The binder covered a mostly helical surface of its target, a thioredoxin family protein from Bacteroidota. Aromatic and aliphatic side chains lay there alongside acidic and basic ones, and neighboring loops offered exposed backbone. The binder was a 63-residue minibinder that met this surface with its first and third helices. All structures and binding changes described here came from a computational model, and none was observed in an experiment.

Target sequence: MKHSLILIAVLMVFSSCNAQQKKVNAQLIDGNLVGIANRSMLQEAPFNAWFDMFYKDYQVDETVIAQLKPHMKDVKIKVFLGTWCGDSKVATPQFYKVIDALQYDEKNVELITVDRKKSTPDNDQQGFDIQRVPTIILFRNNKEIGRFVEYPRETMEADFLKIASGQPYKHSYQE

Starting binder sequence: MTIREMYLMVQRELREQRNVGRLEALLEEIRRARHHVTDPEDKELIEILIRMLERGIARARRQ

Co-folded model of the target and the binder:
């Protein structure tokens, strides 16, 4: 009885450290999405105006995609964006084109739309140190392995390759 | 030149990054095109492209 109770308690503690995906709950607040969203919400008006162009016309580097793909198996991704933010309007569609080229399982993406204070009502940003949007964080084994912040050093897919392969990487706001 | 064509040119020139003069010429061309745009969504998209070029020029000058 004692050992069984200890095992249950230990398992519950480990599961609480996990960055579990939350249900879609984003709402329009002053014309912007705030909360957990999905891609299809960005493909509807008014967001499709920028989403469609930056998705359609982003030219993915297929050579980099081929190199990146084997490193993405066990990666999970959190995307923090503001639908009011110009850099988010560029990077978010590009992100979806990159993961589509990778044939990456979109179920492993959590899409978090934030208000101008970079927060959600449920504080989904808490613990991730979100100082700028967009911020795209890659995780392996529930541990952050790197992050893309605002705009790329090279290209998004090239930056992701450095993160996912364990190469030295500094995002656009690091020296 | 359409917004789409501008975006394709911005992407190409930023990736080549060997000629600050080409980036500056493209920036000036897009700034001139901005004067003729009346649609608010197109104005916003053009401002996004201008900022991308300005960042790329700043980065190229630091090399």
């Amino acid at each position: 009885m004692k050992h069984s109770l200890i095992l249950i308690a230990v398992l519950m503690v480990f599961s609480s450290c996990n960055a579990q995906q939350k249900k879609v709950n984003a709402q329009l607040i002053d014309g912007n999405l705030v909360g957990i969203a999905n891609r299809s919400m960005l493909q509807e008006a008014p967001f499709n105006a920028w989403f469609d162009m930056f998705y359609k016309d982003y030219q993915v580097d297929e050579t980099v995609i081929a190199q990146l793909k084997p490193h993405m198996k066990d990666v999970k991704i959190k995307v923090f964006l503001g639908t009011w933010c110009g850099d988010s309007k560029v990077a978010t569609p590009q992100f979806y084109k990159v993961i589509d080229a990778l044939q990456y399982d979109e179920k492993n993406v959590e899409l978090i739309t934030v208000d101008r204070k970079k927060s959600t009502p449920d504080n989904d940003q808490q613990g991730f140190d979100i100082q700028r949007v967009p911020t795209i964080i890659l995780f392996r084994n529930n541990k952050e392995i790197g992050r893309f912040v605002e705009y790329p050093r090279e290209t998004m897919e090239a930056d992701f390759l450095k993160i996912a392969s364990g190469q030295p990487y500094k995002h656009s706001y690091q020296e | 030149m359409t917004i789409r064509e501008m975006y394709l040119m911005v992407q190409r020139e930023l990736r080549e990054q060997r000629n600050v003069g080409r980036l500056e010429a493209l920036l000036e061309e897009i700034r001139r095109a901005r004067h003729h745009v009346t649609d608010p969504e197109d104005k916003e998209l053009i401002e996004i492209l201008i900022r991308m070029l300005e960042r790329g020029i700043a980065r190229a000058r630091r090399q």

Each variant was made from the working design, meaning the best binder up to that point, and was compared with it.

Y7F removed the hydroxyl from binder Tyr7, a first-helix residue that lay against target Met53, Phe54, Asp57 and Tyr58 and hydrogen-bonded to target Gln94. Predicted binding was greatly reduced, and the replacement was dropped. Phenylalanine kept only the contacts with target Phe54 and Asp57, while binder Leu8 lost touch with target Gln59. The hydroxyl probably both supplied a hydrogen bond and held the ring in position.

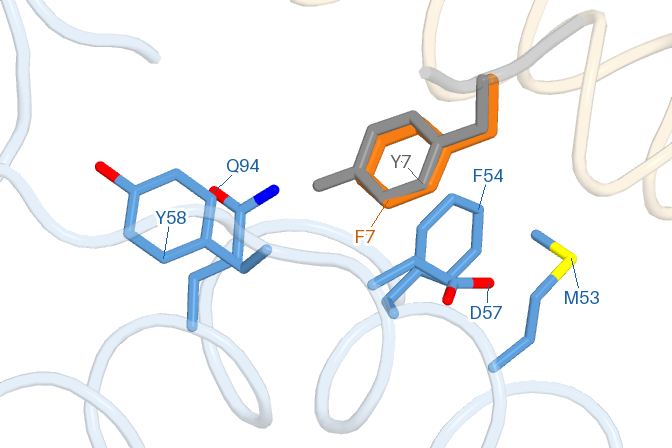
Y7F, with the old side chain in gray, the new one in orange, and target Met53, Phe54, Asp57, Tyr58 and Gln94 in blue. Dashes in these pictures mark polar contacts in a single prediction; the discussion ignores those that don't recur across predictions.

R55I put a branched hydrocarbon in place of binder Arg55, which reached from the third helix to form a salt bridge with target Asp87 and rest against target Tyr151. The calculation strongly disfavored it. Isoleucine still met the tyrosine, but the salt bridge was gone and the binder shifted, taking its Ile3 and Tyr7 off target Met53. Nonpolar contact alone apparently could not replace the charge pair.

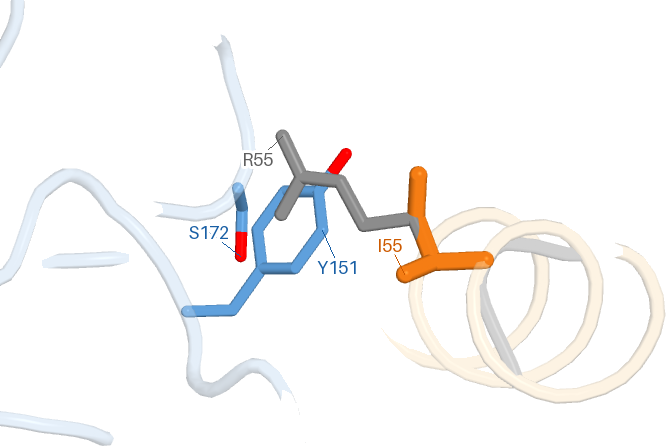
R55I near target Tyr151 and Ser172, with the old binder overlaid on the new pose.

L8H changed binder Leu8, a first-helix residue in contact with target Gln59. Predicted affinity was lower, so leucine stayed. Histidine left the glutamine for target Asp57, touching it and forming a hydrogen bond. The contacts did not explain the loss, though they showed that an added hydrogen bond need not improve a design.

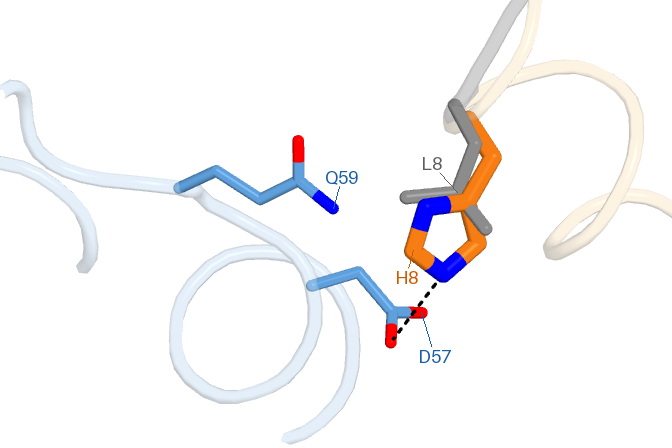
L8H beside target Asp57 and Gln59.

R15W replaced binder Arg15, which hydrogen-bonded from the first helix to the backbone of target Gln59. This was predicted to be very harmful. Tryptophan lost that bond and only grazed target Asp61, and binder Leu45 came away from target Trp50. The rigid ring seemed a poor substitute for a flexible donor and may have disturbed packing farther away.

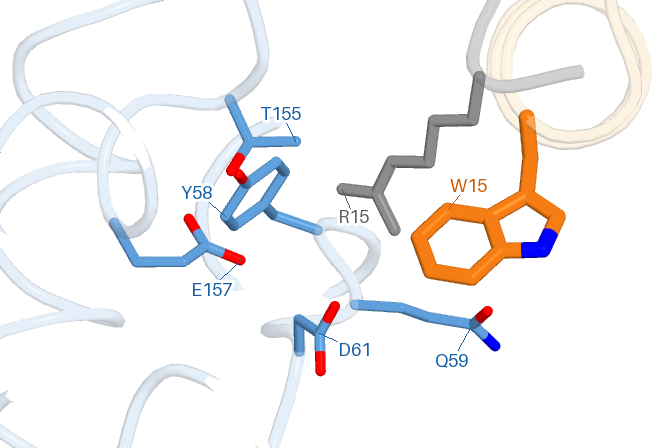
R15W among target Tyr58, Gln59, Asp61, Thr155 and Glu157.

R4M exchanged binder Arg4, which lay against target Asp57 and formed a salt bridge with it, for a long uncharged side chain near the start of the first helix. The variant was strongly disfavored by the calculation. The model could not place this binder reliably, so no new contacts could be read. One tentative explanation was that methionine offered the target's carboxylate no polar partner.

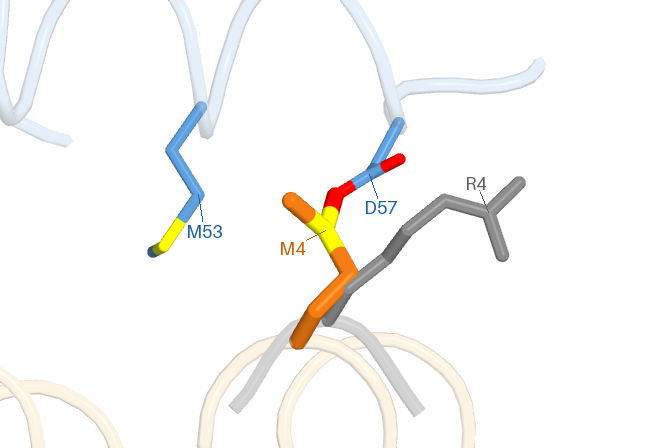
R4M with target Met53 and Asp57.

R55E reversed the charge of binder Arg55, the partner of target Asp87 and neighbor of target Tyr151. Predicted affinity was much lower, and arginine was retained. Glutamate kept the tyrosine contact without the salt bridge, and the binder again shifted, with its Ile3 and Tyr7 leaving target Met53. Repulsion may have contributed, but neutral isoleucine had also fared badly, which pointed to the missing positive charge.

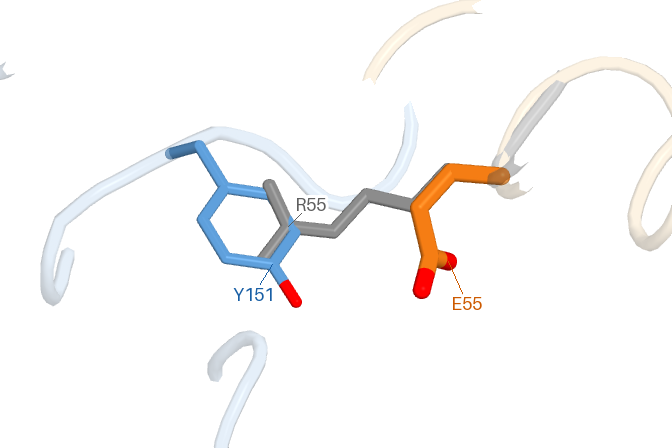
R55E next to target Tyr151, with the old binder superimposed on the new pose.

R15A cut binder Arg15 back to a methyl group, removing the side chain that bonded to the backbone of target Gln59. Predicted binding was reduced. Alanine made no lasting contact with the target, and binder Leu8 moved from target Gln59 to Asp57. The penalty was smaller than with tryptophan, suggesting that losing the bond had one cost and accommodating a bulky ring had another.

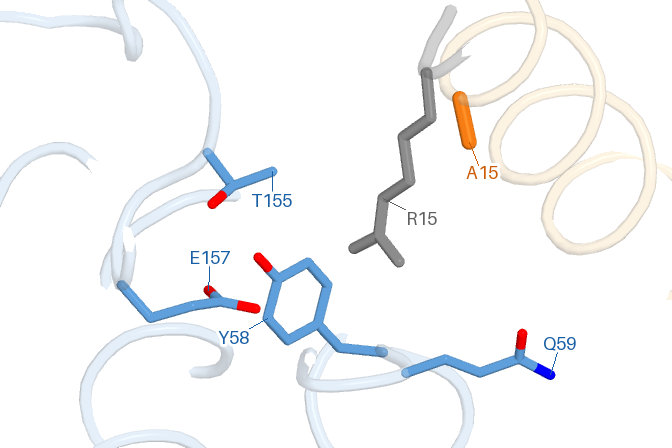
R15A with target Tyr58, Gln59, Thr155 and Glu157.

Y7A removed the whole ring of binder Tyr7 from its site among target Met53, Phe54, Asp57, Tyr58 and Gln94. The model predicted a large drop in binding. Alanine reached only target Met53, and binder Gln11 lost its hydrogen bond to the backbone of target Asp57. The tyrosine therefore appeared to support its neighbors on the first helix as well as making its own contacts.

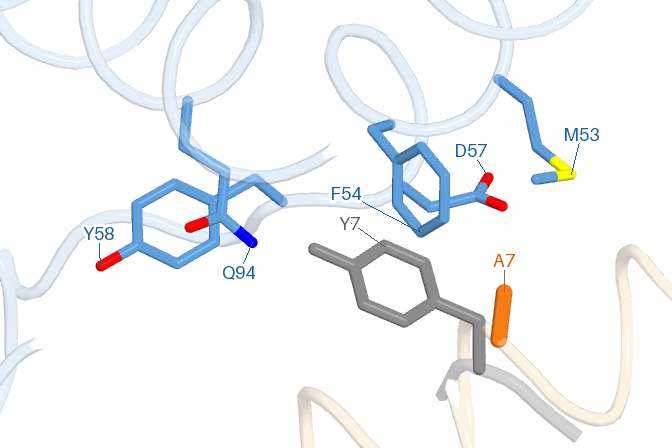
Y7A amid target Met53, Phe54, Asp57, Tyr58 and Gln94.

I48Y introduced an aromatic ring at binder Ile48, which sat in the third helix against target Phe54, Gly86 and Lys89. It was predicted to be very harmful and was set aside. Tyrosine met target Asp87 and Val90 instead, and the binder changed position, losing the contacts of its Ile3 and Tyr7 with target Met53. The space that held isoleucine was probably too small for the ring.

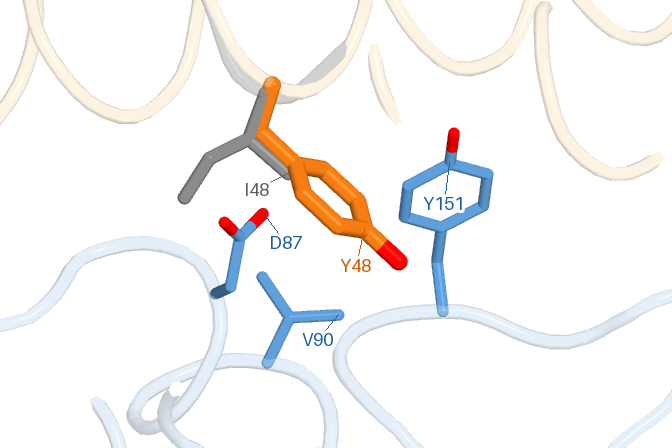
I48Y near target Asp87, Val90 and Tyr151, with the old binder overlaid on the new pose.

R15Y placed a phenol where binder Arg15 had donated a hydrogen bond to the backbone of target Gln59. Predicted affinity was far lower. Tyrosine touched target Asp61 and hydrogen-bonded to it, but the original bond disappeared and binder Leu45 separated from target Trp50 and Met53. As with tryptophan, a ring here seemed to loosen the nonpolar packing of the third helix.

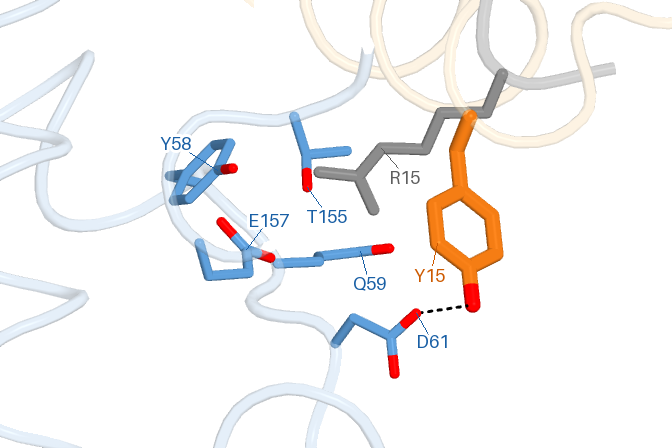
R15Y among target Tyr58, Gln59, Asp61, Thr155 and Glu157.

L8K put a positive charge at binder Leu8, which touched target Gln59. Predicted binding was essentially unchanged, and the working design kept leucine. Lysine lay against target Asp57, while binder Arg4 moved its packing from that aspartate to target Met53 and Lys56. Since lysine also gave up the glutamine contact, that loss alone was unlikely to explain the earlier histidine result.

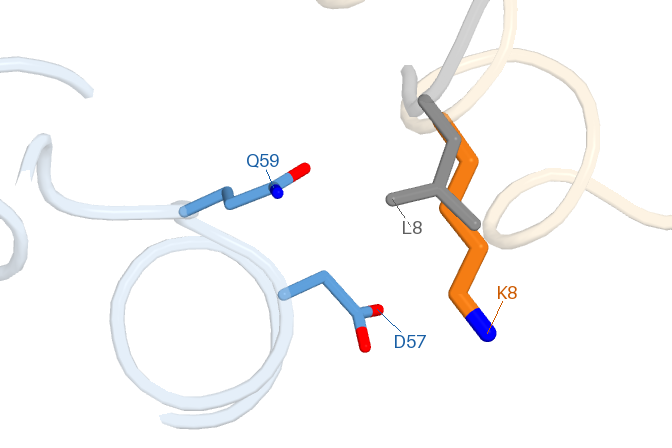
L8K beside target Asp57 and Gln59.

R51G deleted the side chain of binder Arg51, another third-helix salt-bridge partner of target Asp87. The calculation disfavored the variant. Glycine had no persistent target contact, and the binder settled differently, pairing its Glu41 with target Lys89 while its Ile3 and Tyr7 left target Met53. Either the lost charge pair or glycine's tendency to weaken helices could have been responsible.

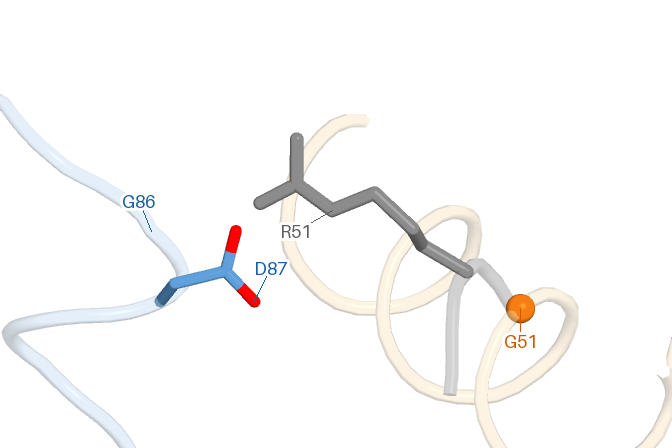
R51G with target Gly86 and Asp87.

E44L substituted leucine for binder Glu44, a third-helix residue that lay along target Lys89 and formed a salt bridge with it. The replacement was predicted to be harmful. Leucine only brushed target Trp50 and Lys89. Binder Arg15 gained a hydrogen bond to target Tyr58, and binder Arg55 a salt bridge to target Glu150, but these apparently did not make up for the lost pairing.

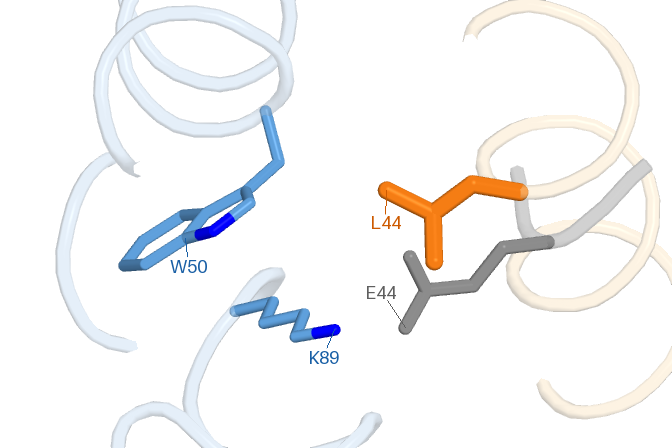
E44L near target Trp50 and Lys89.

E41I substituted isoleucine for binder Glu41, a third-helix residue resting against target Ala49. Predicted binding was improved, and this variant became the working design. Isoleucine touched the same alanine, so the gain came with no new partner. A methyl group offers a carboxylate nothing to pair with, and a nonpolar neighbor probably covered it at a lower cost in displaced water.

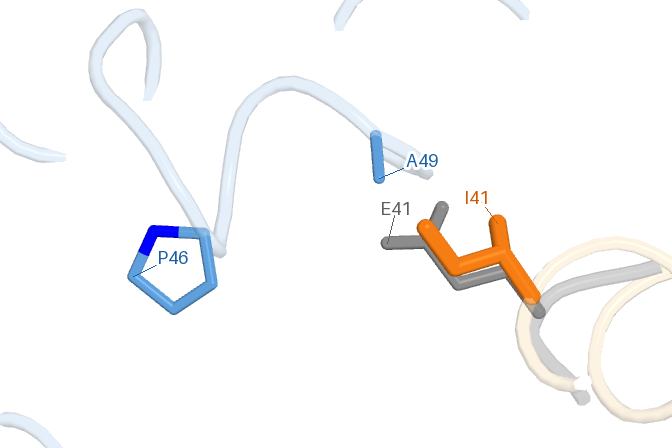
E41I beside target Pro46 and Ala49.

Y7I, made with binder Ile41 now in place, put an aliphatic side chain where binder Tyr7 met target Met53, Phe54, Asp57, Tyr58 and Gln94. It was strongly disfavored by the calculation. Isoleucine retained only target Met53 and Phe54. Binder Gln11 took up a hydrogen bond to target Gln94 but released the backbone of target Asp57 and Gln59. Hydrophobicity without tyrosine's reach and hydroxyl seemed insufficient.

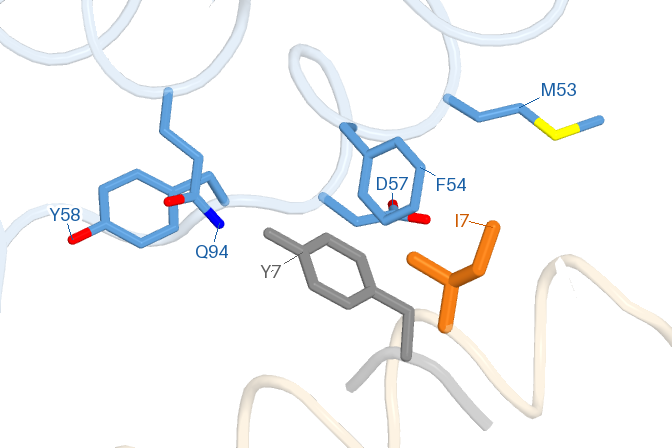
Y7I amid target Met53, Phe54, Asp57, Tyr58 and Gln94.

Y7R tried a long, charged donor in place of binder Tyr7, whose ring lay by target Phe54 and Tyr58 and whose hydroxyl bonded to target Gln94. Predicted affinity was much lower, so tyrosine remained. Arginine touched target Met53 and formed a salt bridge with target Asp57, but missed the aromatic residues and the glutamine. Binder Ile3 also left target Met53. The site appeared to need a ring and a hydroxyl together.

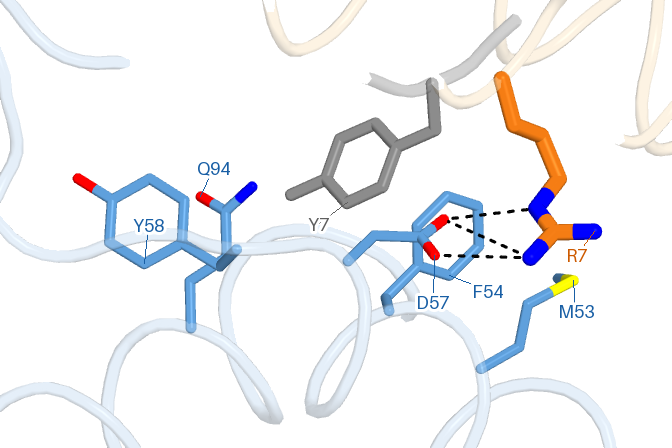
Y7R with target Met53, Phe54, Asp57, Tyr58 and Gln94.

R4S shortened binder Arg4, which in the working design lay against target Asp57, formed a salt bridge with it and sat close to target Lys56. The replacement was predicted to be helpful and was carried forward alongside E41I. Serine hydrogen-bonded to the aspartate, and binder Arg15 gained contact with target Thr155. Serine plausibly relieved repulsion from the lysine while keeping a polar link that methionine could not supply, although methionine had been tried before E41I was adopted.

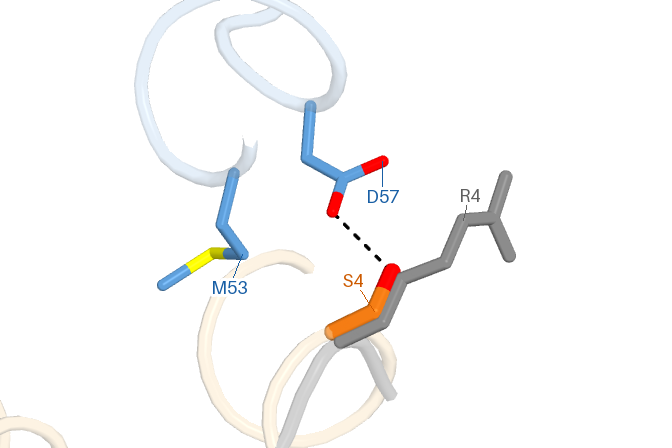
R4S near target Met53 and Asp57.

R59H changed binder Arg59, late in the third helix, which in the working design touched target Tyr151 and hydrogen-bonded to the backbone of target Pro152 and Arg153. It was predicted to be harmless but offered no clear gain and was not adopted. Histidine made no stable contact, and binder Gln11 no longer lay against target Gln59. The contacts did not explain this tolerance, though bonds at an exposed edge may be worth little.

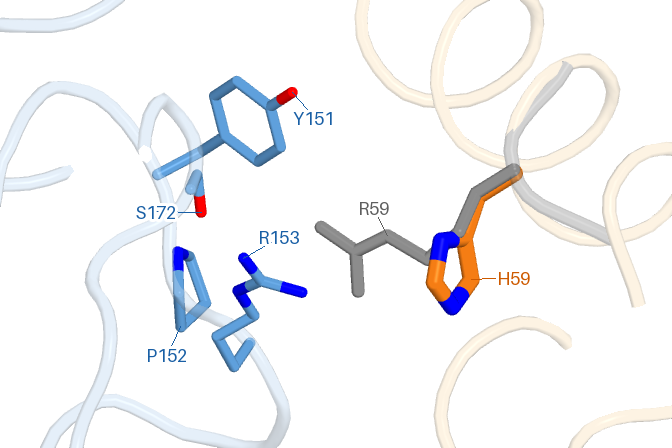
R59H with target Tyr151, Pro152, Arg153 and Ser172.

M52Q placed an amide of similar length at binder Met52, which leaned from the third helix onto target Val90. Predicted binding was greatly reduced, and methionine stayed. Glutamine still touched the valine, but binder Tyr7 left target Met53, and binder Gln11 lost both its bond to the backbone of target Asp57 and its contact with target Tyr58. Pressing a polar group against a hydrocarbon was probably costly.

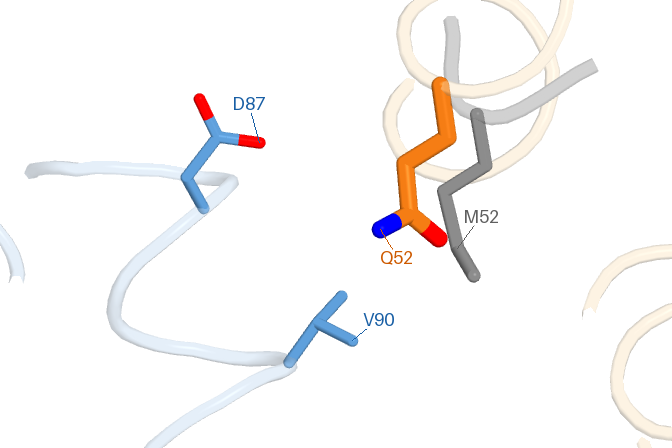
M52Q beside target Asp87 and Val90.

The best design overall carried E41I/R4S. The calculation strongly favored it over the starting binder, and its interface was predicted with confidence.

Final binder sequence: MTISEMYLMVQRELREQRNVGRLEALLEEIRRARHHVTDPIDKELIEILIRMLERGIARARRQ

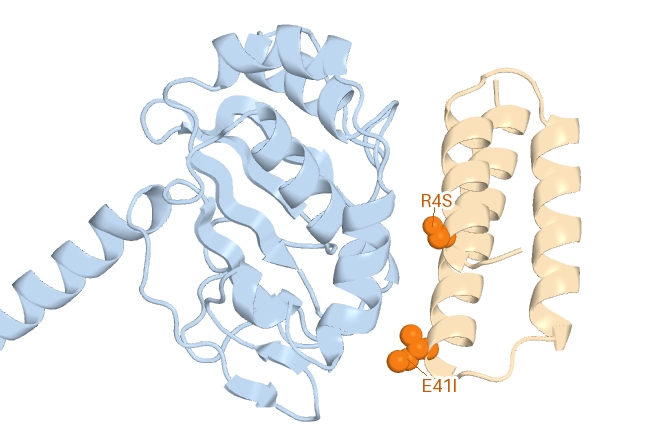
The final complex, with the target in pale blue, the binder in pale orange and the side chains changed by E41I/R4S as orange spheres.

On the binder's first helix, the predictions favored tyrosine at position 7, with its ring among target Met53, Phe54 and Tyr58 and its hydroxyl at target Gln94. They favored arginine at 15 to reach the target backbone, and a small polar serine at 4, near the opposite charges of target Lys56 and Asp57. On the third helix, they favored nonpolar side chains facing nonpolar surface: isoleucine at 41 against target Ala49, isoleucine at 48 against target Phe54, and methionine at 52 against target Val90. Complementary charge was preferred where binder Arg51 and Arg55 had met target Asp87, and where binder Glu44 met target Lys89. Binder Ile3, Gln11 and Leu45 also lined the interface but were never varied.

The binder tolerated lysine at 8 and histidine at 59, though not histidine at 8. The predictions argued against every tested departure from tyrosine at 7, bulky rings at 15 or 48, methionine at 4, an amide at 52, and removal of the original charge at 44, 51 or 55.